# Designing a nanobody against a DUF3870 domain-containing protein

Target, a bacterial DUF3870 domain-containing protein: MKKDLVFISGYAKLPGGISAADIYTSVGIGVLVSRSTGEILEADCTLVTDVGRKFIKSILVGKNLRDFVAIEEDINDNYFGPARKALVSATKKCHEKYISIIEGLETRDY

Starting nanobody, numbered sequentially along the chain: QVQLVESGGGLVQVGGSLRLSCVVSGSISSIDQMGWYRQAPGKRREMVADIVSKGSALYAGSVKGRFTISRDNAKKTSYLQMNNVKPEDTGVYYCRLHDQDHYWGQGTQVTVSS

Predicted structure:
């Protein structure tokens, strides 16, 4: 793996009110990002359907993880389903981790 | 509680220069990322530039080499120096904080005229 690439993931809970016997579920986002530029090279998520995973991948790949607004707007405008807010939140966590990495902060959390 | 105050917008001739400022005030202890966005009529808001506290900057391709973002951490201020402006730079320019989705500036109009 190239020295410039980093893997970043983020998870968020799906909205409450789902009647699946109080089973809590979450959605995850994983991205492979250029450390030096912030470009998202690969992306995946834990949505159940292949169409859903491909769609979220298409929103993320080629964008810059520093520009969370562009990602948030695309999800909010084009994703209609119960995971929308969780996808936005999970992606926001990825963004925040990337900013911490380039600021030299996250390397000391563990 | 946290406020963003933008200044420096206005009318500028093609090829001219303009400097925008965004001052953050209120109860905020640190600012990891400060950014500038713009929105032309009928278009989506787009990133122009951002800068993190240690000075690393990212630019949209359309402004690279013409615009420069900088920041003064002590004053909680970011600056956008716009040089060699073009008609496509016309729009409302917004300041944004990285930490919170709701920390937008009010926006300042930049109009590039021939």

All structures and effects described here come from computational predictions of the binding interface, not from measurements.

## The CDR2 loop

Problem: The binder's D50 forms a salt bridge with target R66. If D50→H were made, would predicted binding suffer?

Solution: Yes, badly, so the starting nanobody remains the working design. The variant has no reliable docked position, probably because histidine lacks the negative charge that pairs with arginine.

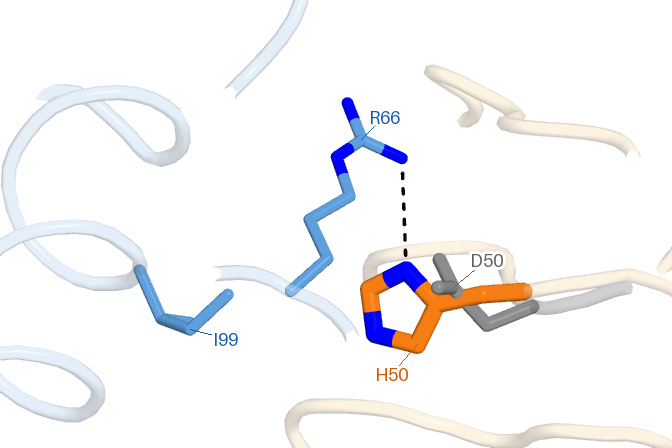
D50→H near target R66 and I99, with the old side chain gray, the new one orange and target residues blue. Only one of the repeated predictions is pictured each time, with dashes for its possible hydrogen bonds; the discussion ignores those that don't recur across predictions.

Problem: The binder's I51 only grazes target R66. Could I51→E boost predicted affinity?

Solution: No, it likely reduces binding sharply. The complex cannot be modelled with confidence. So slight a contact does not explain this, but I51 may support the loop from within, where a charge would be costly.

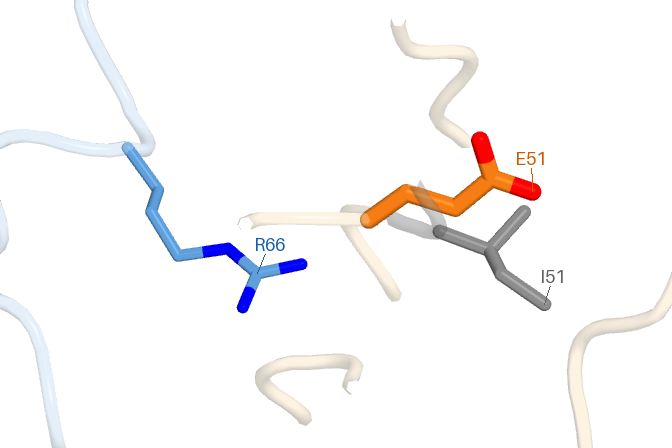
I51→E, laid onto the earlier design's pose, beside target R66.

Problem: The binder's V52 rests against target E103. Is the V52→R variant a stronger or weaker binder than the working design?

Solution: Far weaker, by prediction, with no dependable binding position. Although arginine could pair with glutamate, it may be too long for this space.

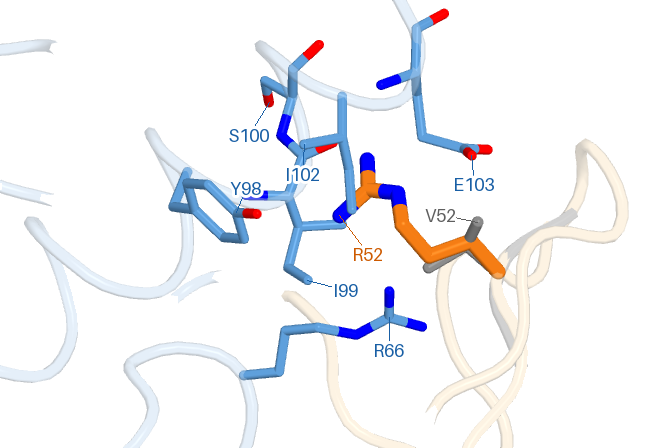
V52→R, laid onto the earlier design's pose, near target R66, I99, I102 and E103.

Problem: The binder's K54 lies against target E103 and hydrogen-bonds to its backbone. Is this binder improved by K54→E?

Solution: It appears not; predicted binding worsens. Glutamate still touches E103 but loses the hydrogen bond, and replacing a positive charge with a negative one probably adds repulsion.

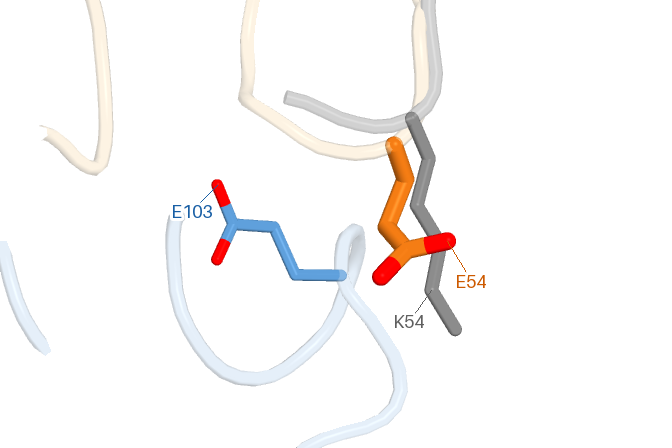
K54→E beside target E103.

Problem: The binder's L58 sits against the target loop residues N64 and R66. Does L58→E render the binder less effective?

Solution: Yes, it is predicted to be less effective, and its placement becomes uncertain. Leucine's nonpolar bulk may matter more here than a possible charge pair with R66.

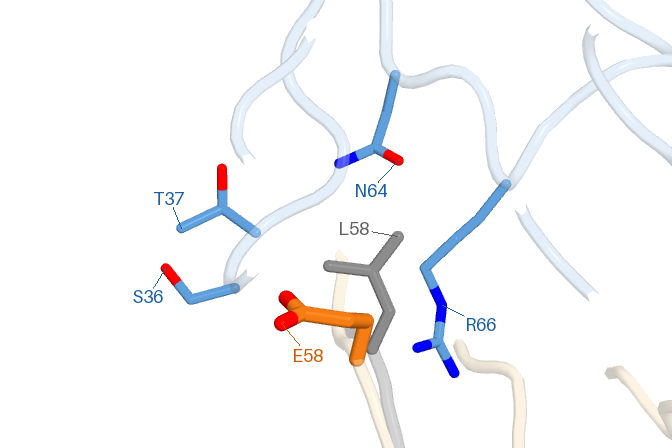
L58→E near target T37, N64 and R66.

Problem: The binder's V52 offers target E103 a small nonpolar surface. If V52→Y were made, would predicted binding suffer?

Solution: Yes, severely. No convincing complex emerges. Tyrosine and arginine differ in chemistry but are both large, which suggests limited room.

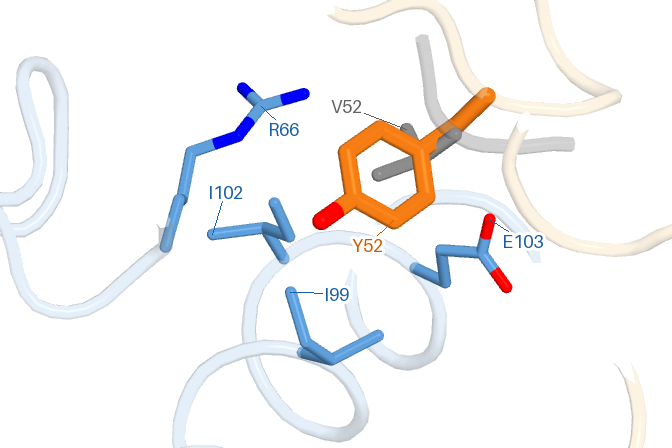
V52→Y among target R66, I99, I102 and E103.

Problem: The binder's I51 is nonpolar and hardly meets target R66. Could I51→L boost predicted affinity?

Solution: No, it likely weakens binding greatly. Even this isomer leaves the docking uncertain. The contacts offer no explanation, though the loop may depend on isoleucine's exact branching.

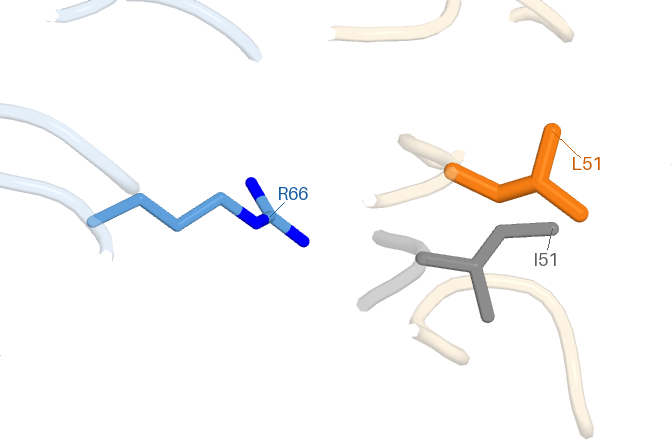
I51→L beside target R66.

Problem: Tyrosine is larger than the binder's I51, which just brushes target R66. Is the I51→Y variant a stronger or weaker binder than the working design?

Solution: Much weaker in the prediction, again without a reliable placement. Charged, similar and aromatic replacements all fare poorly, consistent with a structural role for I51.

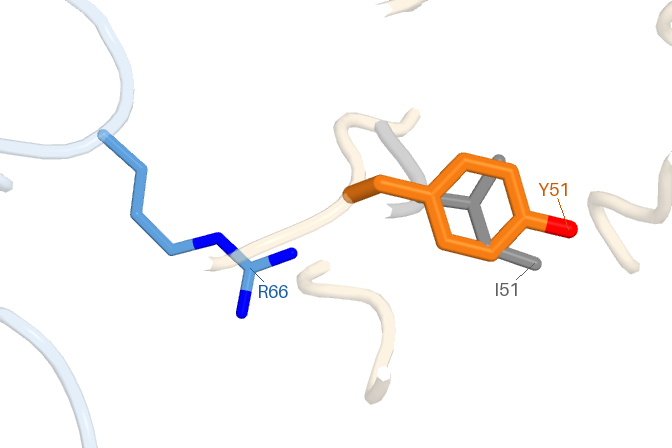
I51→Y, laid onto the earlier design's pose, beside target R66.

Problem: The binder's D50 pairs its charge with target R66. Is this binder improved by D50→Y?

Solution: It appears not; predicted binding falls steeply, and the arrangement of the complex is unresolved. Like histidine, tyrosine adds a ring and removes the charge, so this site probably needs a small acid.

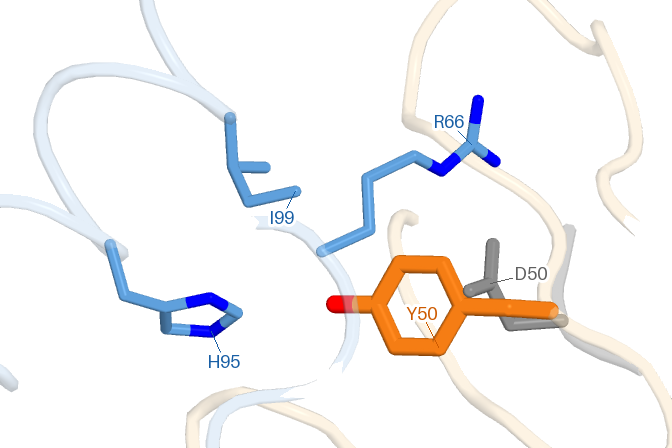
D50→Y, laid onto the earlier design's pose, near target R66, H95 and I99.

Problem: The binder's A57 makes only glancing contact with target R66. Does A57→Y render the binder less effective?

Solution: Yes, far less effective by prediction, with no trustworthy docking. The contacts do not show why, but a large ring might disturb the neighboring binder residues S56 and L58, which both engage R66. The working design is still the starting sequence.

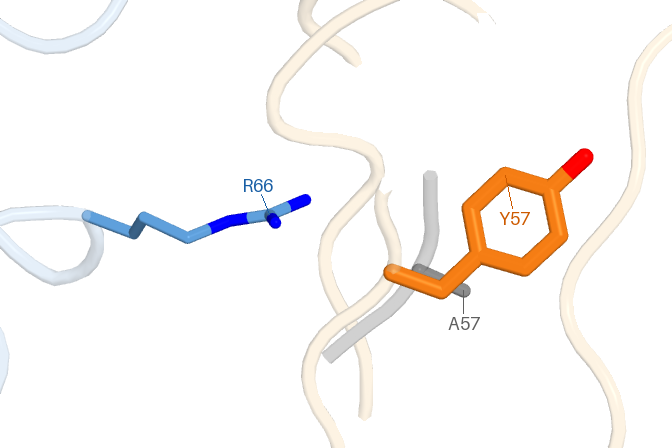
A57→Y, laid onto the earlier design's pose, beside target R66.

## CDR1 and neighboring CDR2

Problem: The binder's D32, in CDR1, scarcely reaches the target helix at I99 and E103. If D32→R were made, would predicted binding suffer?

Solution: No, it would improve, and this becomes the working design. R32 lies against target I99 and S100, hydrogen-bonding to S100 and the backbone of E96. The binder's framework Y37 also gains packing against target D67. A long, positive side chain probably suits this acidic helix better than a short, negative one.

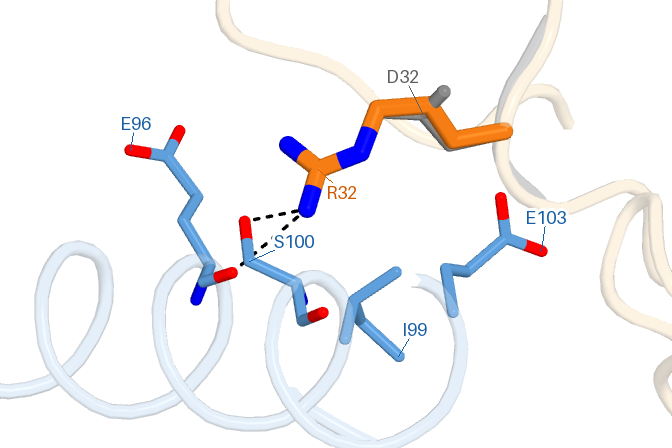
D32→R against target E96, I99, S100 and E103.

Problem: In CDR2, the binder's K54 still touches target E103 and hydrogen-bonds to its backbone. Could K54→Y boost predicted affinity?

Solution: No, it likely reduces binding. Tyrosine only skims E103 and loses the hydrogen bond. Both replacements for K54 remove its positive charge, which probably helps beside this glutamate.

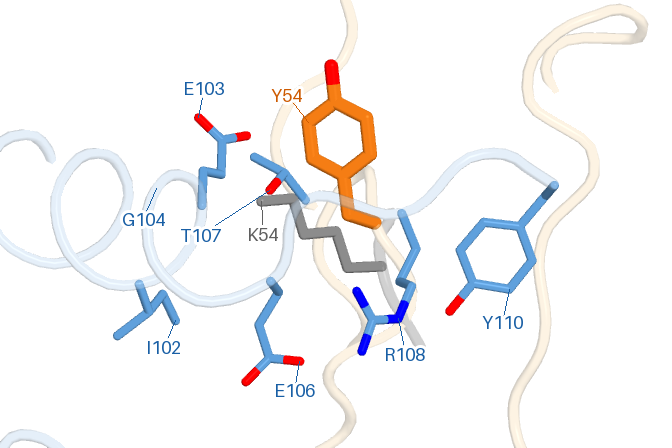
K54→Y near target I102, E103 and G104.

Problem: The binder's L58 contacts target N64 and R66, now with R32 in place. Is the L58→E variant a stronger or weaker binder than this working design?

Solution: Weaker, as predicted before. This time glutamate settles against target T37 and R66, but it leaves N64 and forms no salt bridge. Leucine seems the better fit for this loop.

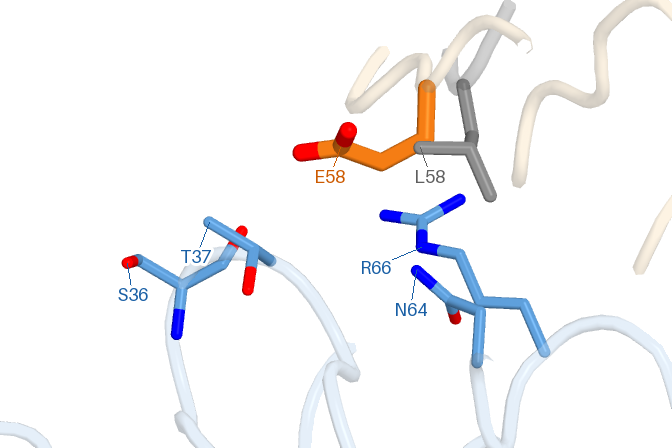
L58→E near target T37, N64 and R66.

## The CDR3 loop

Problem: In the working design, the binder's D101 has only marginal contact with target K92. Is this binder improved by D101→N?

Solution: It appears not; predicted binding barely changes, and D101 stays. Asparagine makes no consistent target contact. Binder Q33 loses its packing against target I99, as does binder Y37 against target D67. The charge at 101 seems to contribute little.

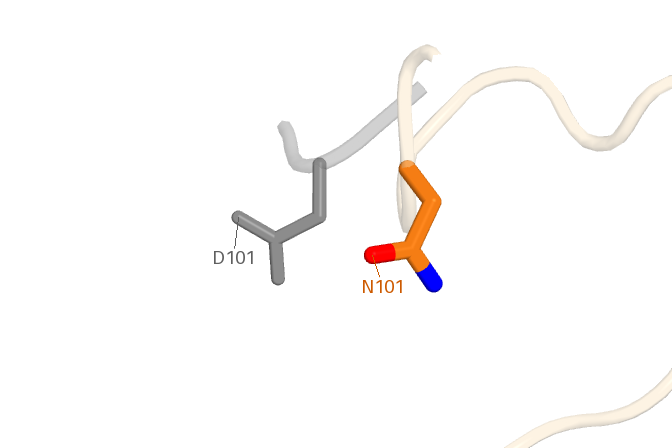
D101→N, with no target residue close enough to be drawn.

Problem: The binder's H98 hydrogen-bonds to target H95 and nestles against H95 and I99. Does H98→Y render the binder less effective?

Solution: No, it is predicted to be more effective, and Y98 joins R32 in the working design. Tyrosine gives up H95 and lies against target E96 and I99. Binder R32 gains packing and a salt bridge with target E103, while binder H102 gains a hydrogen bond to target E96. Some packing is lost, from binder R32 and Q33 to target I99 and from binder V52 to target E103. The larger ring may seat the binder better along the helix, so the benefit could be partly indirect.

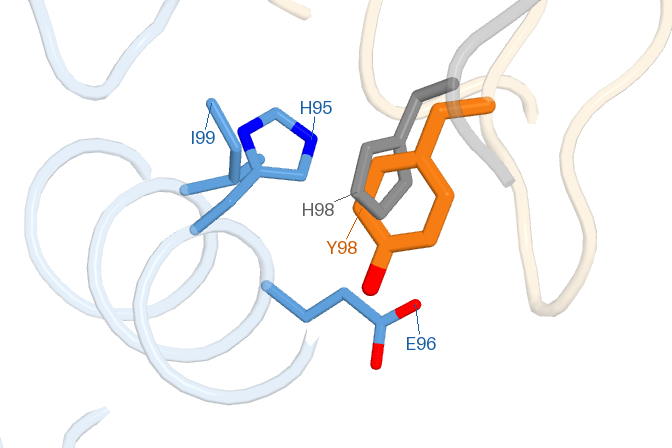
H98→Y beside target H95, E96 and I99.

Problem: The binder's H102 touches target K92 and hydrogen-bonds to target E96. If H102→Y were made, would predicted binding suffer?

Solution: No, it would improve, so the working design becomes D32→R/H98→Y/H102→Y. Tyrosine keeps a hydrogen bond to E96 and spreads across target K92, H95 and E96. Binder R32 regains target I99, and binder K54 picks up its hydrogen bond to the backbone of target E103. The ring likely covers more of the helix while its hydroxyl preserves the polar link.

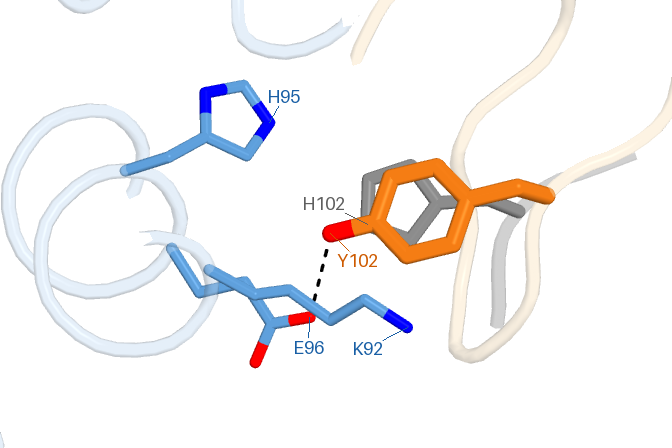
H102→Y against target K92, H95 and E96.

## The tip and flanks of CDR2

Problem: The binder's G55 has no lasting contact with the target. Could G55→S boost predicted affinity?

Solution: No, binding likely stays level, and G55 is retained. Serine makes no stable contact either. Binder V52 gains packing against target I99, while binder K54 loses its hydrogen bond to the backbone of target E103. These shifts may offset each other, or simply matter little.

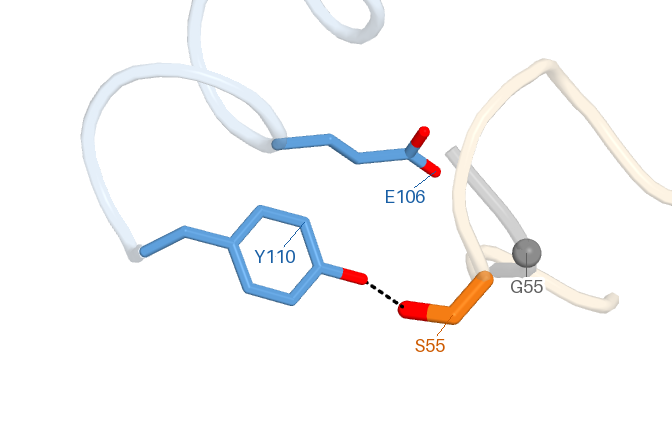
G55→S near target E106 and Y110.

Problem: The binder's L58 spans target N64 and R66. Is the L58→V variant a stronger or weaker binder than the working design?

Solution: Weaker, according to the prediction. Valine reaches only R66. Elsewhere, binder D50 gains packing against target R66, and binder Y102 gains a hydrogen bond to target H95 but loses packing against E96. Both valine and glutamate give up N64, suggesting that leucine's reach and nonpolar shape count.

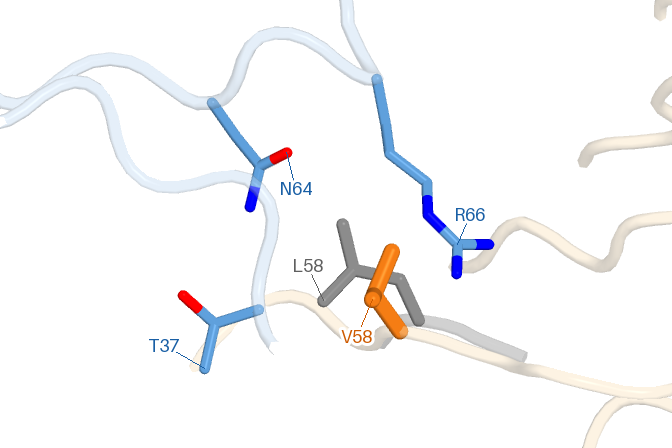
L58→V near target T37, N64 and R66.

Problem: The binder's V52 now rests against target I102. Is this binder improved by V52→I?

Solution: It appears not; predicted binding is about the same, so V52 stays. Isoleucine keeps the I102 contact, and the binder's framework R44 gains a salt bridge with target E73. The site seems to accept one extra carbon, though not the bulk of arginine or tyrosine.

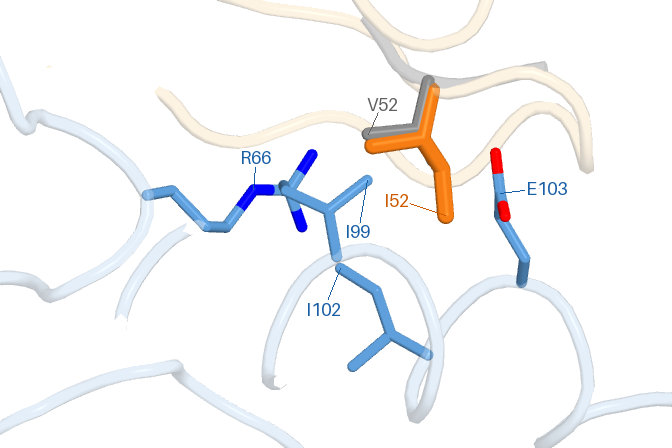
V52→I among target R66, I99, I102 and E103.

## The whole interface

The best design is D32→R/H98→Y/H102→Y. It is predicted to bind far better than the starting nanobody, and its interface is modelled with confidence.

Final sequence: QVQLVESGGGLVQVGGSLRLSCVVSGSISSIRQMGWYRQAPGKRREMVADIVSKGSALYAGSVKGRFTISRDNAKKTSYLQMNNVKPEDTGVYYCRLYDQDYYWGQGTQVTVSS

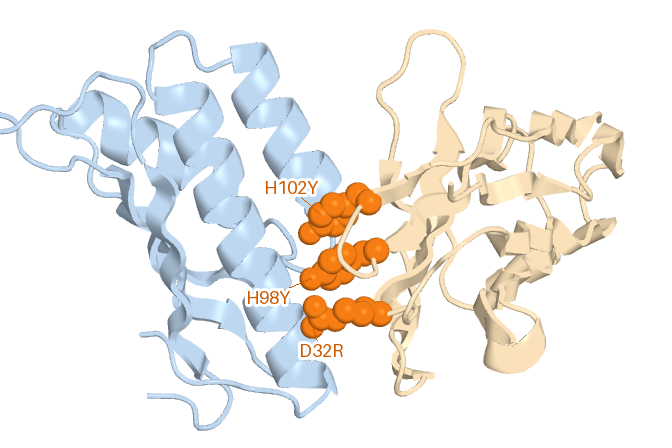
The final complex, with the target pale blue, the binder pale orange and the side chains that differ from the start as orange spheres.

Along the target helix from K92 to E103, the predictions favor long or aromatic side chains. Binder R32 reaches target I99, S100 and E103, while the binder's tyrosines at 98 and 102 together cover target K92, H95, E96 and I99. Near the helix end, they favor lysine at binder 54 and a compact, branched, nonpolar residue at binder 52.

Around target R66, the predictions favor aspartate at binder 50 for the salt bridge and leucine at binder 58 to reach target N64 as well. Binder Q33 and S56 add hydrogen bonds to R66, and binder S53 adds one to target E103. Binder Y37, R44, M47, R96 and W104 meet the target between D67 and D77. None of these supporting positions was varied, so their preferences are untested.

In the binder, the predictions argue against replacing I51, putting a ring at 50 or 57, crowding 52, removing the positive charge at 54, and shortening or acidifying 58. G55→S, D101→N and V52→I are tolerated but bring no predicted gain.